A nanobody against a DUF2325 domain-containing protein from Marispirochaeta

The surface covered by this nanobody was a helical one. It belonged to a DUF2325 domain-containing protein from Marispirochaeta, and it mixed hydrophobic side chains with polar and charged ones. All the structures and binding effects here came from computation, and none from measurement.

The target sequence, possibly one domain of the protein: MKIVIAGGIKSMERQYKELSRQHGAKCTLFNRNVPDLAKRIRNANAVIVFTNEVSHKMASNCSKTCKKYSICIRRLSSSSMCKLEQALTEIVSNQKSA

The starting nanobody: QVQLQESGGGLVQAGDSLRLSCTTSGSTSSIIRVGWFRQAPGEEREFGASIGRYGGATYADSVKGRFTISRDNAKNTVYLQMNSLKAEDTAVYYCAAAERPILIETGGADYWGQGTQVTVSS

Predicted complex (target, then binder):
Amino acid sequence: MKIVIAGGIKSMERQYKELSRQHGAKCTLFNRNVPDLAKRIRNANAVIVFTNEVSHKMASNCSKTCKKYSICIRRLSSSSMCKLEQALTEIVSNQKSA
Amino acid sequence: QVQLQESGGGLVQAGDSLRLSCTTSGSTSSIIRVGWFRQAPGEEREFGASIGRYGGATYADSVKGRFTISRDNAKNTVYLQMNSLKAEDTAVYYCAAAERPILIETGGADYWGQGTQVTVSS
Repeated sequence: MKIVIAGGIKSMERQYKELSRQHGAKCTLFNRNVPDLAKRIRNANAVIVFTNEVSHKMASNCSKTCKKYSICIRRLSSSSMCKLEQALTEIVSNQKSA
Repeated sequence: QVQLQESGGGLVQAGDSLRLSCTTSGSTSSIIRVGWFRQAPGEEREFGASIGRYGGATYADSVKGRFTISRDNAKNTVYLQMNSLKAEDTAVYYCAAAERPILIETGGADYWGQGTQVTVSS
């Protein structure tokens, strides 16, 4: 399972990746609105956006792209490991229940 | 080997609150998720709530909004705060632990406690 994480704290990147791996996911972290973000999201199973840590343009790009390609998106107001853990559990549980 | 010990069950009236505790001991470093299941007489054991190492919690729809799962890592204890109890909450409540990040059905549990009875009278 592939996920895109938009935002977050750069020094926490290893922790985000390890938590994702524990949930059976490989994450790609974007902390800037780069030209290829929409391409990366299109190939992902889910997107997690840390809304406090991305520009309005980046958040809008993530939302529009996810809507266009029917990609699951979760918006988190905090980049805490607690909130990420809850989001990953929900994403993985929803895919296994199908 | 992991041991789970539940406590805090009892007899209460509808509308009351009750807090259950589950203390973990033994080789707990492999435990990723701890949760609560319940079993009413004559029924299958069903998922209630679970919590991960970082406090990320999930709930069954039947208890969402009334029950809160939390943990105190210093005490190796997971709590289930049960508010607005109803007669249909009457069951044996089991603590369960998993070495994987998903615990929503009995087959996902690696360890079980002995259970604690909760009885809600109307």

Residues were numbered sequentially along each chain, with no antibody numbering scheme. At the start, the binder's CDR2 loop gathered around the target's E85, making backbone hydrogen bonds to it from R53, Y54, G55 and G56. The ring of Y54 also lay against the target's L19, M81 and E85. The target's T89 met the binder's T58 and formed a hydrogen bond with R33 of CDR1. From CDR3, P101 rested on the target's Q22 and H23, and I102 on its T89 and V92.

A script chose the changes, always in the binder. Each trial was built on the best design so far, called the reference, and compared with it.

1. With Y54Q and G55R in CDR2, predicted affinity decreased sharply. The variant could not be placed on the target with confidence, so any explanation had to come from the old contacts. Glutamine offered no ring to cover the target's L19 and M81. Arginine might have seemed a natural partner for the target's E85, but G55 had bonded through its backbone, and a long side chain may have disturbed that geometry.

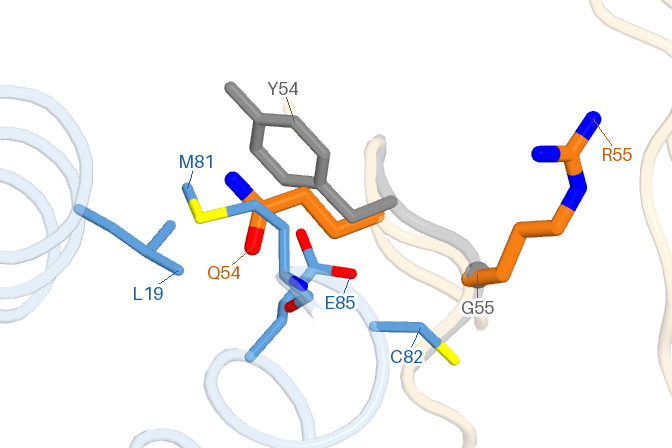
Y54Q and G55R beside the target's L19, M81 and E85, with old side chains gray, new ones orange and target residues blue. Throughout, dashed lines are the polar contacts of just the one model drawn; the text goes by what most predictions agree on, which may be fewer bonds.

2. The CDR2 pair R53K and G55E scored far below the reference, and no reliable binding pose emerged. Both positions had made backbone hydrogen bonds to the target's E85. Lysine kept the positive charge at 53, whereas glutamate brought a negative charge toward an acidic partner. With either charge at 55 now tried, loss of glycine's flexibility was a plausible common cause, though neither change had been made alone.

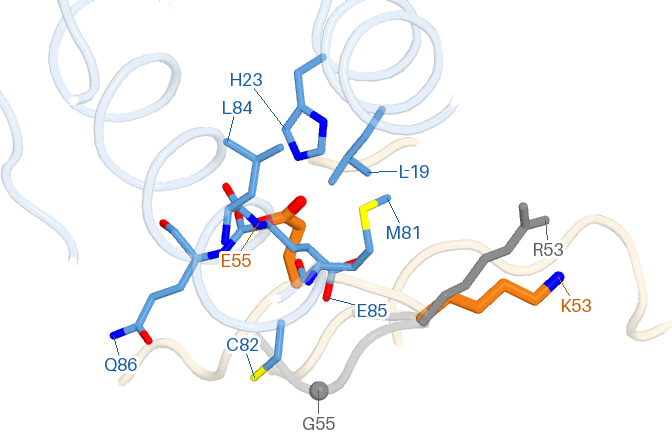
G55E and R53K with the target's M81, C82, E85 and Q86.

3. The variant carrying Y54I and G56A, both in CDR2, was predicted to bind much more weakly. Its position on the target was uncertain. Isoleucine is hydrophobic, but it is shorter than tyrosine and branches close to the backbone, so it may not have spanned the target's L19, M81 and E85. Alanine added just a methyl group to another of the residues bonded to E85, and its effect could not be separated out.

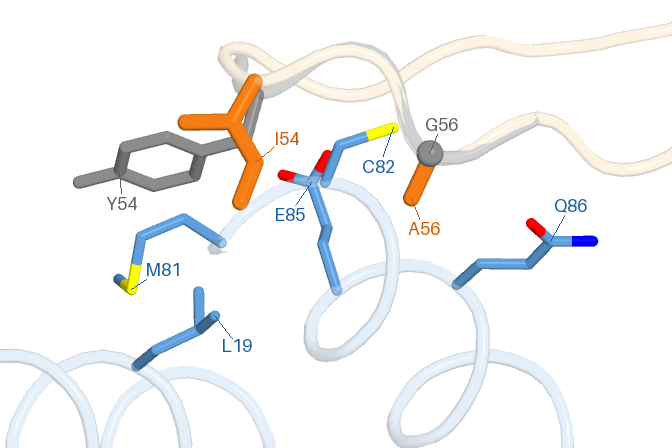
Y54I and G56A near the target's L19, M81, E85 and Q86.

4. Combining R33T in CDR1 with Y54V in CDR2 caused a large decrease in predicted affinity. No dependable complex was modelled. Threonine probably lacked the reach for the hydrogen bond between R33 and the target's T89, and valine offered little surface to the target's L19 and M81. Two contacts were therefore at risk together.

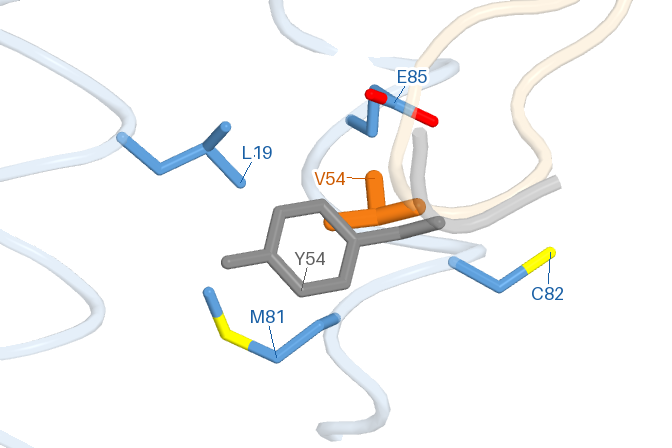
Y54V facing the target's L19, M81, C82 and E85.

5. G52I and R53S, neighbors in CDR2, scored well below the reference, by a wide margin. The binding mode was unresolved. G52 had only grazed the target's E85, but it came directly before the stretch that bonded to that residue, including R53. A branched side chain there may have crowded or reshaped the loop, although serine could also have contributed.

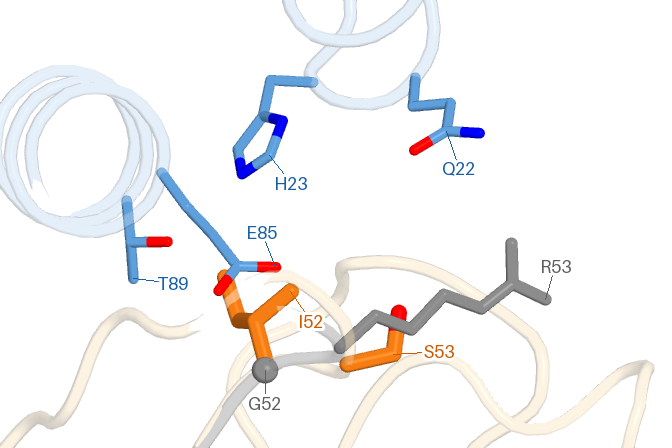
G52I and R53S with the target's Q22, H23, E85 and T89.

6. Y54L and G55K in CDR2 came with I102A and I104R in CDR3, and the result was predicted to bind far more weakly. It had no trustworthy pose. The CDR2 changes removed the ring and a glycine from the loop at the target's E85. In CDR3, alanine gave up most of the side chain that had covered the target's T89 and V92, and arginine put a charge where I104 had brushed its S93. Any of these could have mattered.

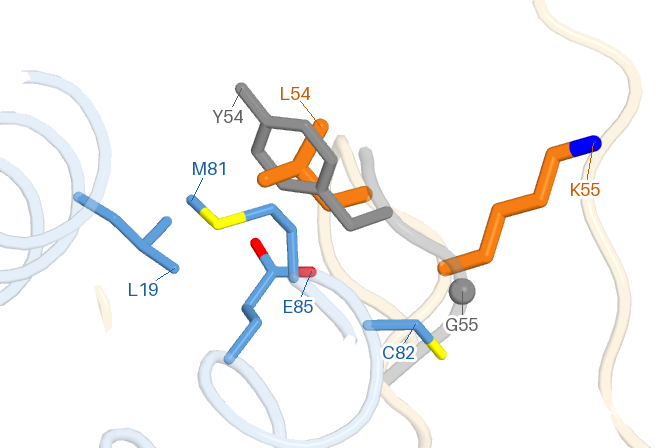
Y54L and G55K next to the target's L19, M81 and E85.

7. Predicted affinity fell steeply with R33Y in CDR1 and G56D in CDR2. The model gave no clear placement for the nanobody. Tyrosine can form hydrogen bonds, but its rigid ring may not have reproduced arginine's approach to the target's T89. Aspartate put a carboxylate on a residue whose backbone had bonded to the target's E85, so repulsion was another possibility.

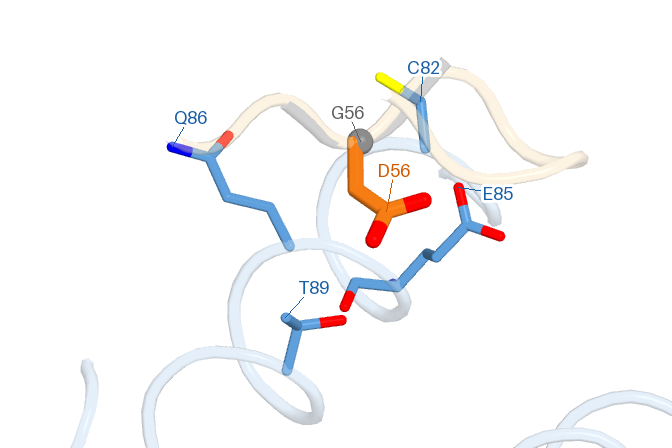
G56D alongside the target's C82, E85, Q86 and T89.

8. R33L in CDR1, together with G52R, Y54M and G56W in CDR2, scored far below the reference. A credible complex was missing here too. The leucine side chain could not make the hydrogen bond to the target's T89, and methionine replaced a flat ring with a flexible chain. Two glycines near the target's E85 also became very large residues, which may have left the loop unable to approach the helix.

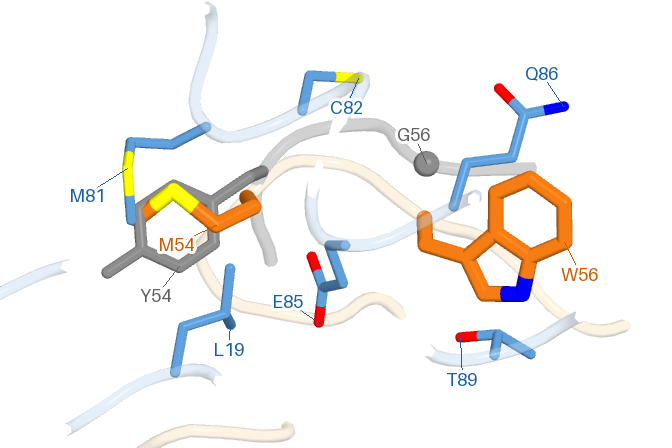
G56W and Y54M with the target's L19, M81, E85 and Q86.

9. R53K, Y54F and T58W in CDR2, plus I104T in CDR3, were predicted to make binding much weaker. The pose could not be trusted. Phenylalanine kept the ring that had faced the target's L19 and M81, losing only the hydroxyl. This did not show that the hydroxyl was essential, since tryptophan also added considerable bulk where T58 had met the target's T89, and the other two changes were not tested alone.

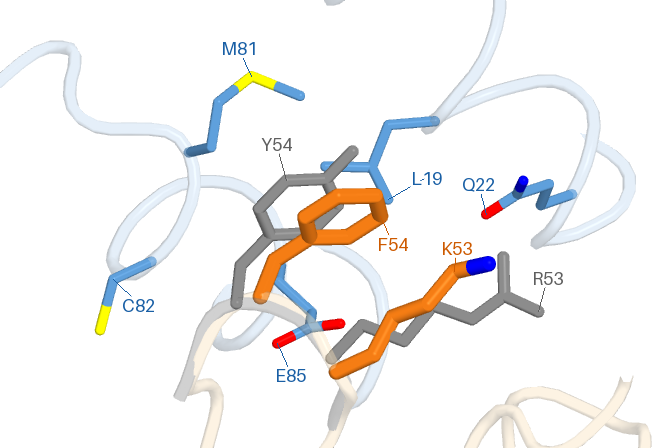
Y54F and R53K near the target's L19, Q22, M81 and E85.

10. With G56A in CDR2 and I102L in CDR3, predicted affinity increased. A56 kept the backbone hydrogen bond to the target's E85 and now also nestled against E85 and Q86. L102 lay on the target's V92, S93 and K96, further along the helix than isoleucine, which had covered T89 and V92. Elsewhere, the binder's I32 reached the target's Q22 and P101 reached V92, while T58 lost its close fit with T89. A methyl group and a shifted branch point seemed to improve the fit, though the credit could not be divided. Since alanine was accommodated here, Y54I became the likelier cause of the loss in trial 3. This variant became the reference.

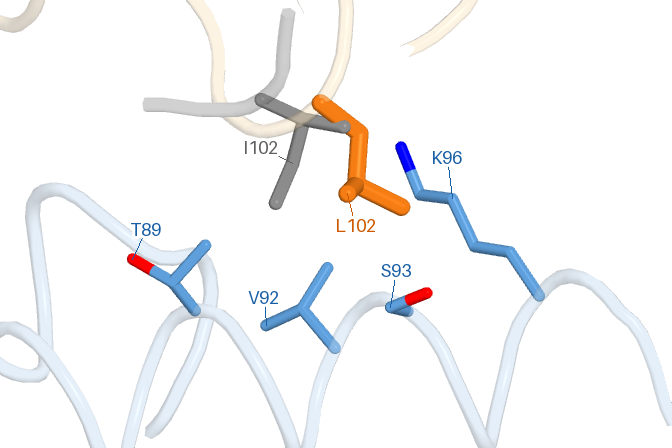
I102L against the target's T89, V92, S93 and K96.

11. I32L in CDR1 and A56E in CDR2 were predicted to weaken binding greatly. No convincing pose was found. Leucine changed the shape of the side chain resting on the target's Q22. Glutamate replaced the methyl group against the target's E85 and Q86 with a longer, acidic chain, a likely mismatch in size and charge that recalled the aspartate of trial 7.

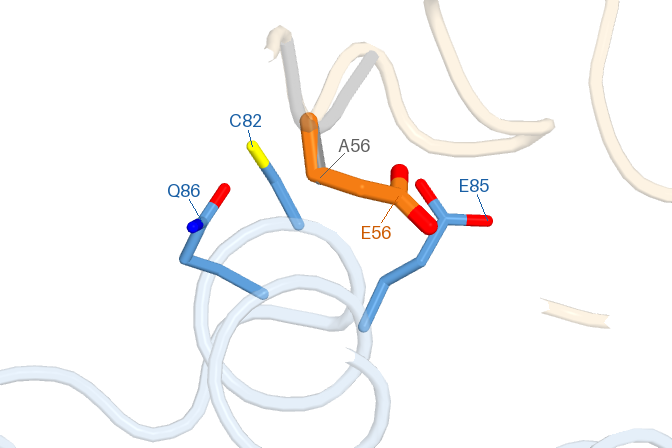
A56E beside the target's C82, E85 and Q86.

12. R53N in CDR2 and A98S in CDR3 scored above the reference. N53 made a backbone hydrogen bond to the target's E85, just as arginine had, so that bond did not require a positive side chain. Position 98 had no lasting contact with the target before or after. The contacts did not explain the gain, which may have come from loop conformation. Both changes were carried forward.

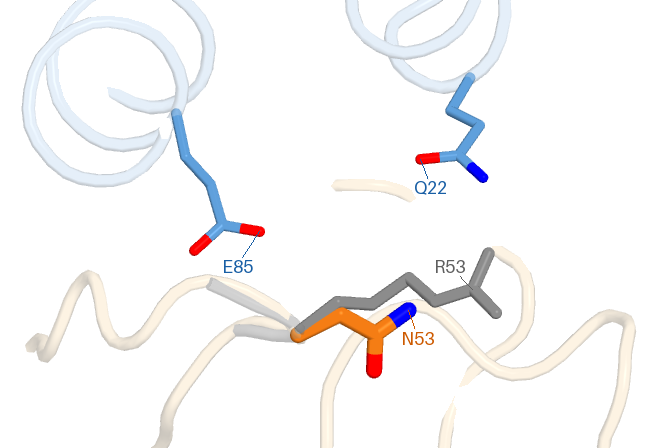
R53N with the target's Q22 and E85.

13. After T58A in CDR2 and L102M in CDR3, the nanobody was predicted to bind more weakly. T58 had been only skimming the target's T89, and alanine made no steady contact. Methionine covered the same target residues as leucine, V92, S93 and K96. Its more flexible chain may have fitted less snugly, or the threonine may have mattered more than its light contact suggested. The reference stayed as it was.

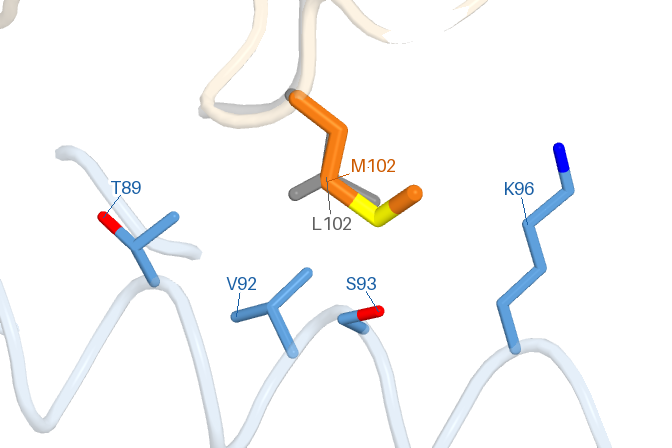
L102M over the target's T89, V92, S93 and K96.

14. G52T in CDR2 and L102I in CDR3 produced a large drop in predicted affinity. The variant had no well-defined pose. Returning to isoleucine may have cost the reach to the target's S93 and K96, but the starting design had formed a modelled interface with that residue. Suspicion therefore fell more on threonine, which replaced the glycine at the edge of the target's E85.

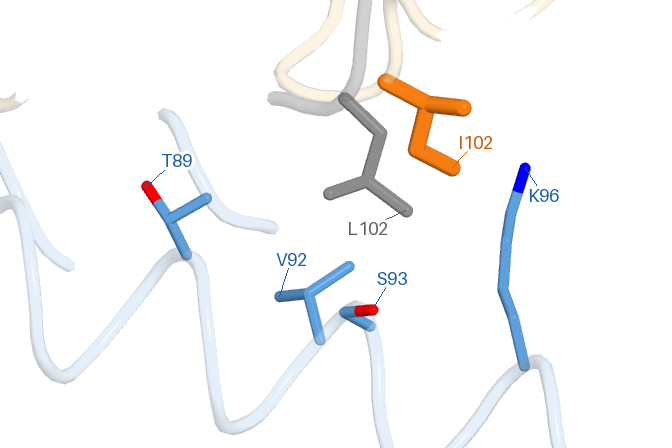
L102I near the target's T89, V92, S93 and K96.

15. A56R in CDR2 with P101Y in CDR3 scored far below the reference. Where it sat on the target was unclear. Arginine offered a charge complementary to the target's E85, yet may have been too large for the space alanine had filled. Tyrosine replaced a compact proline lying against the target's H23, both adding bulk and releasing a constraint on the CDR3 backbone.

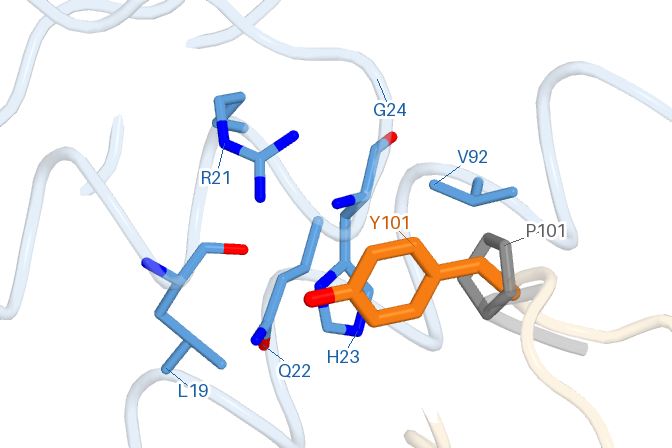
P101Y with the target's L19, Q22, H23 and V92.

16. Predicted affinity decreased greatly with G52F, N53Q and Y54L in CDR2 and L102F in CDR3. No pose was dependable. Three consecutive residues facing the target's E85 had changed, including the glycine and the tyrosine, which could have disrupted the loop's hydrogen bonds. Little could thus be concluded about whether phenylalanine suited the target's V92, S93 and K96.

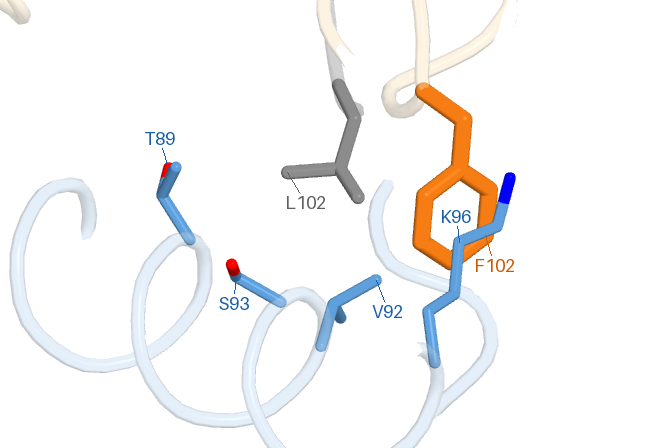
L102F facing the target's T89, V92, S93 and K96.

17. The variant with V34M in CDR1 and R100Q, G108A and D110K in CDR3 was predicted to bind more tightly. None of these positions touched the target consistently, before or after, so contacts offered no explanation. Methionine may have altered the nanobody's internal packing, and the others may have adjusted the shape or charge distribution of CDR3. All four were kept, with none singled out.

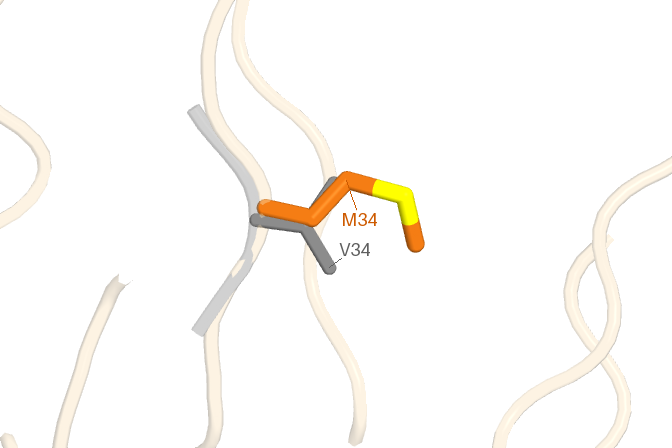
V34M in the nanobody, with no target residue close enough to be drawn.

The design from trial 17 was the best overall. It had a confidently modelled interface and scored far above the start, carrying V34M, R53N, G56A, A98S, R100Q, I102L, G108A and D110K.

Its sequence: QVQLQESGGGLVQAGDSLRLSCTTSGSTSSIIRMGWFRQAPGEEREFGASIGNYGAATYADSVKGRFTISRDNAKNTVYLQMNSLKAEDTAVYYCAASEQPLLIETGAAKYWGQGTQVTVSS

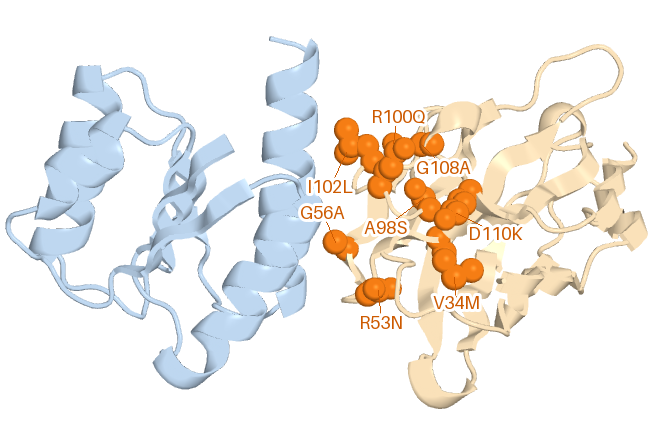
The whole final complex, with the target pale blue, the binder pale orange and the side chains that differ from the start as orange spheres.

What did this target want from a binder? The predictions favored a CDR2 loop that offered its backbone to the target's E85 from positions 53 to 56. That loop scored best with asparagine at 53, tyrosine at 54 to cover the target's L19 and M81, glycines at 52 and 55, and a small alanine at 56 against the target's E85 and Q86. Beyond it, the predictions favored hydrophobic side chains of moderate size: I32 on the target's Q22, P101 on its H23, and L102 across its V92, S93 and K96.

They argued against replacing Y54, G52 or G55, and against bulky or charged residues at 56, even a positive one that might seem to suit the target's E85. Replacements of the binder's R33 also appeared only in poorly scoring variants, although its hydrogen bond was not among the final contacts. Because every trial combined changes, these remained inferred preferences, with the close fit of CDR2 around the target's E85 the most consistent of them.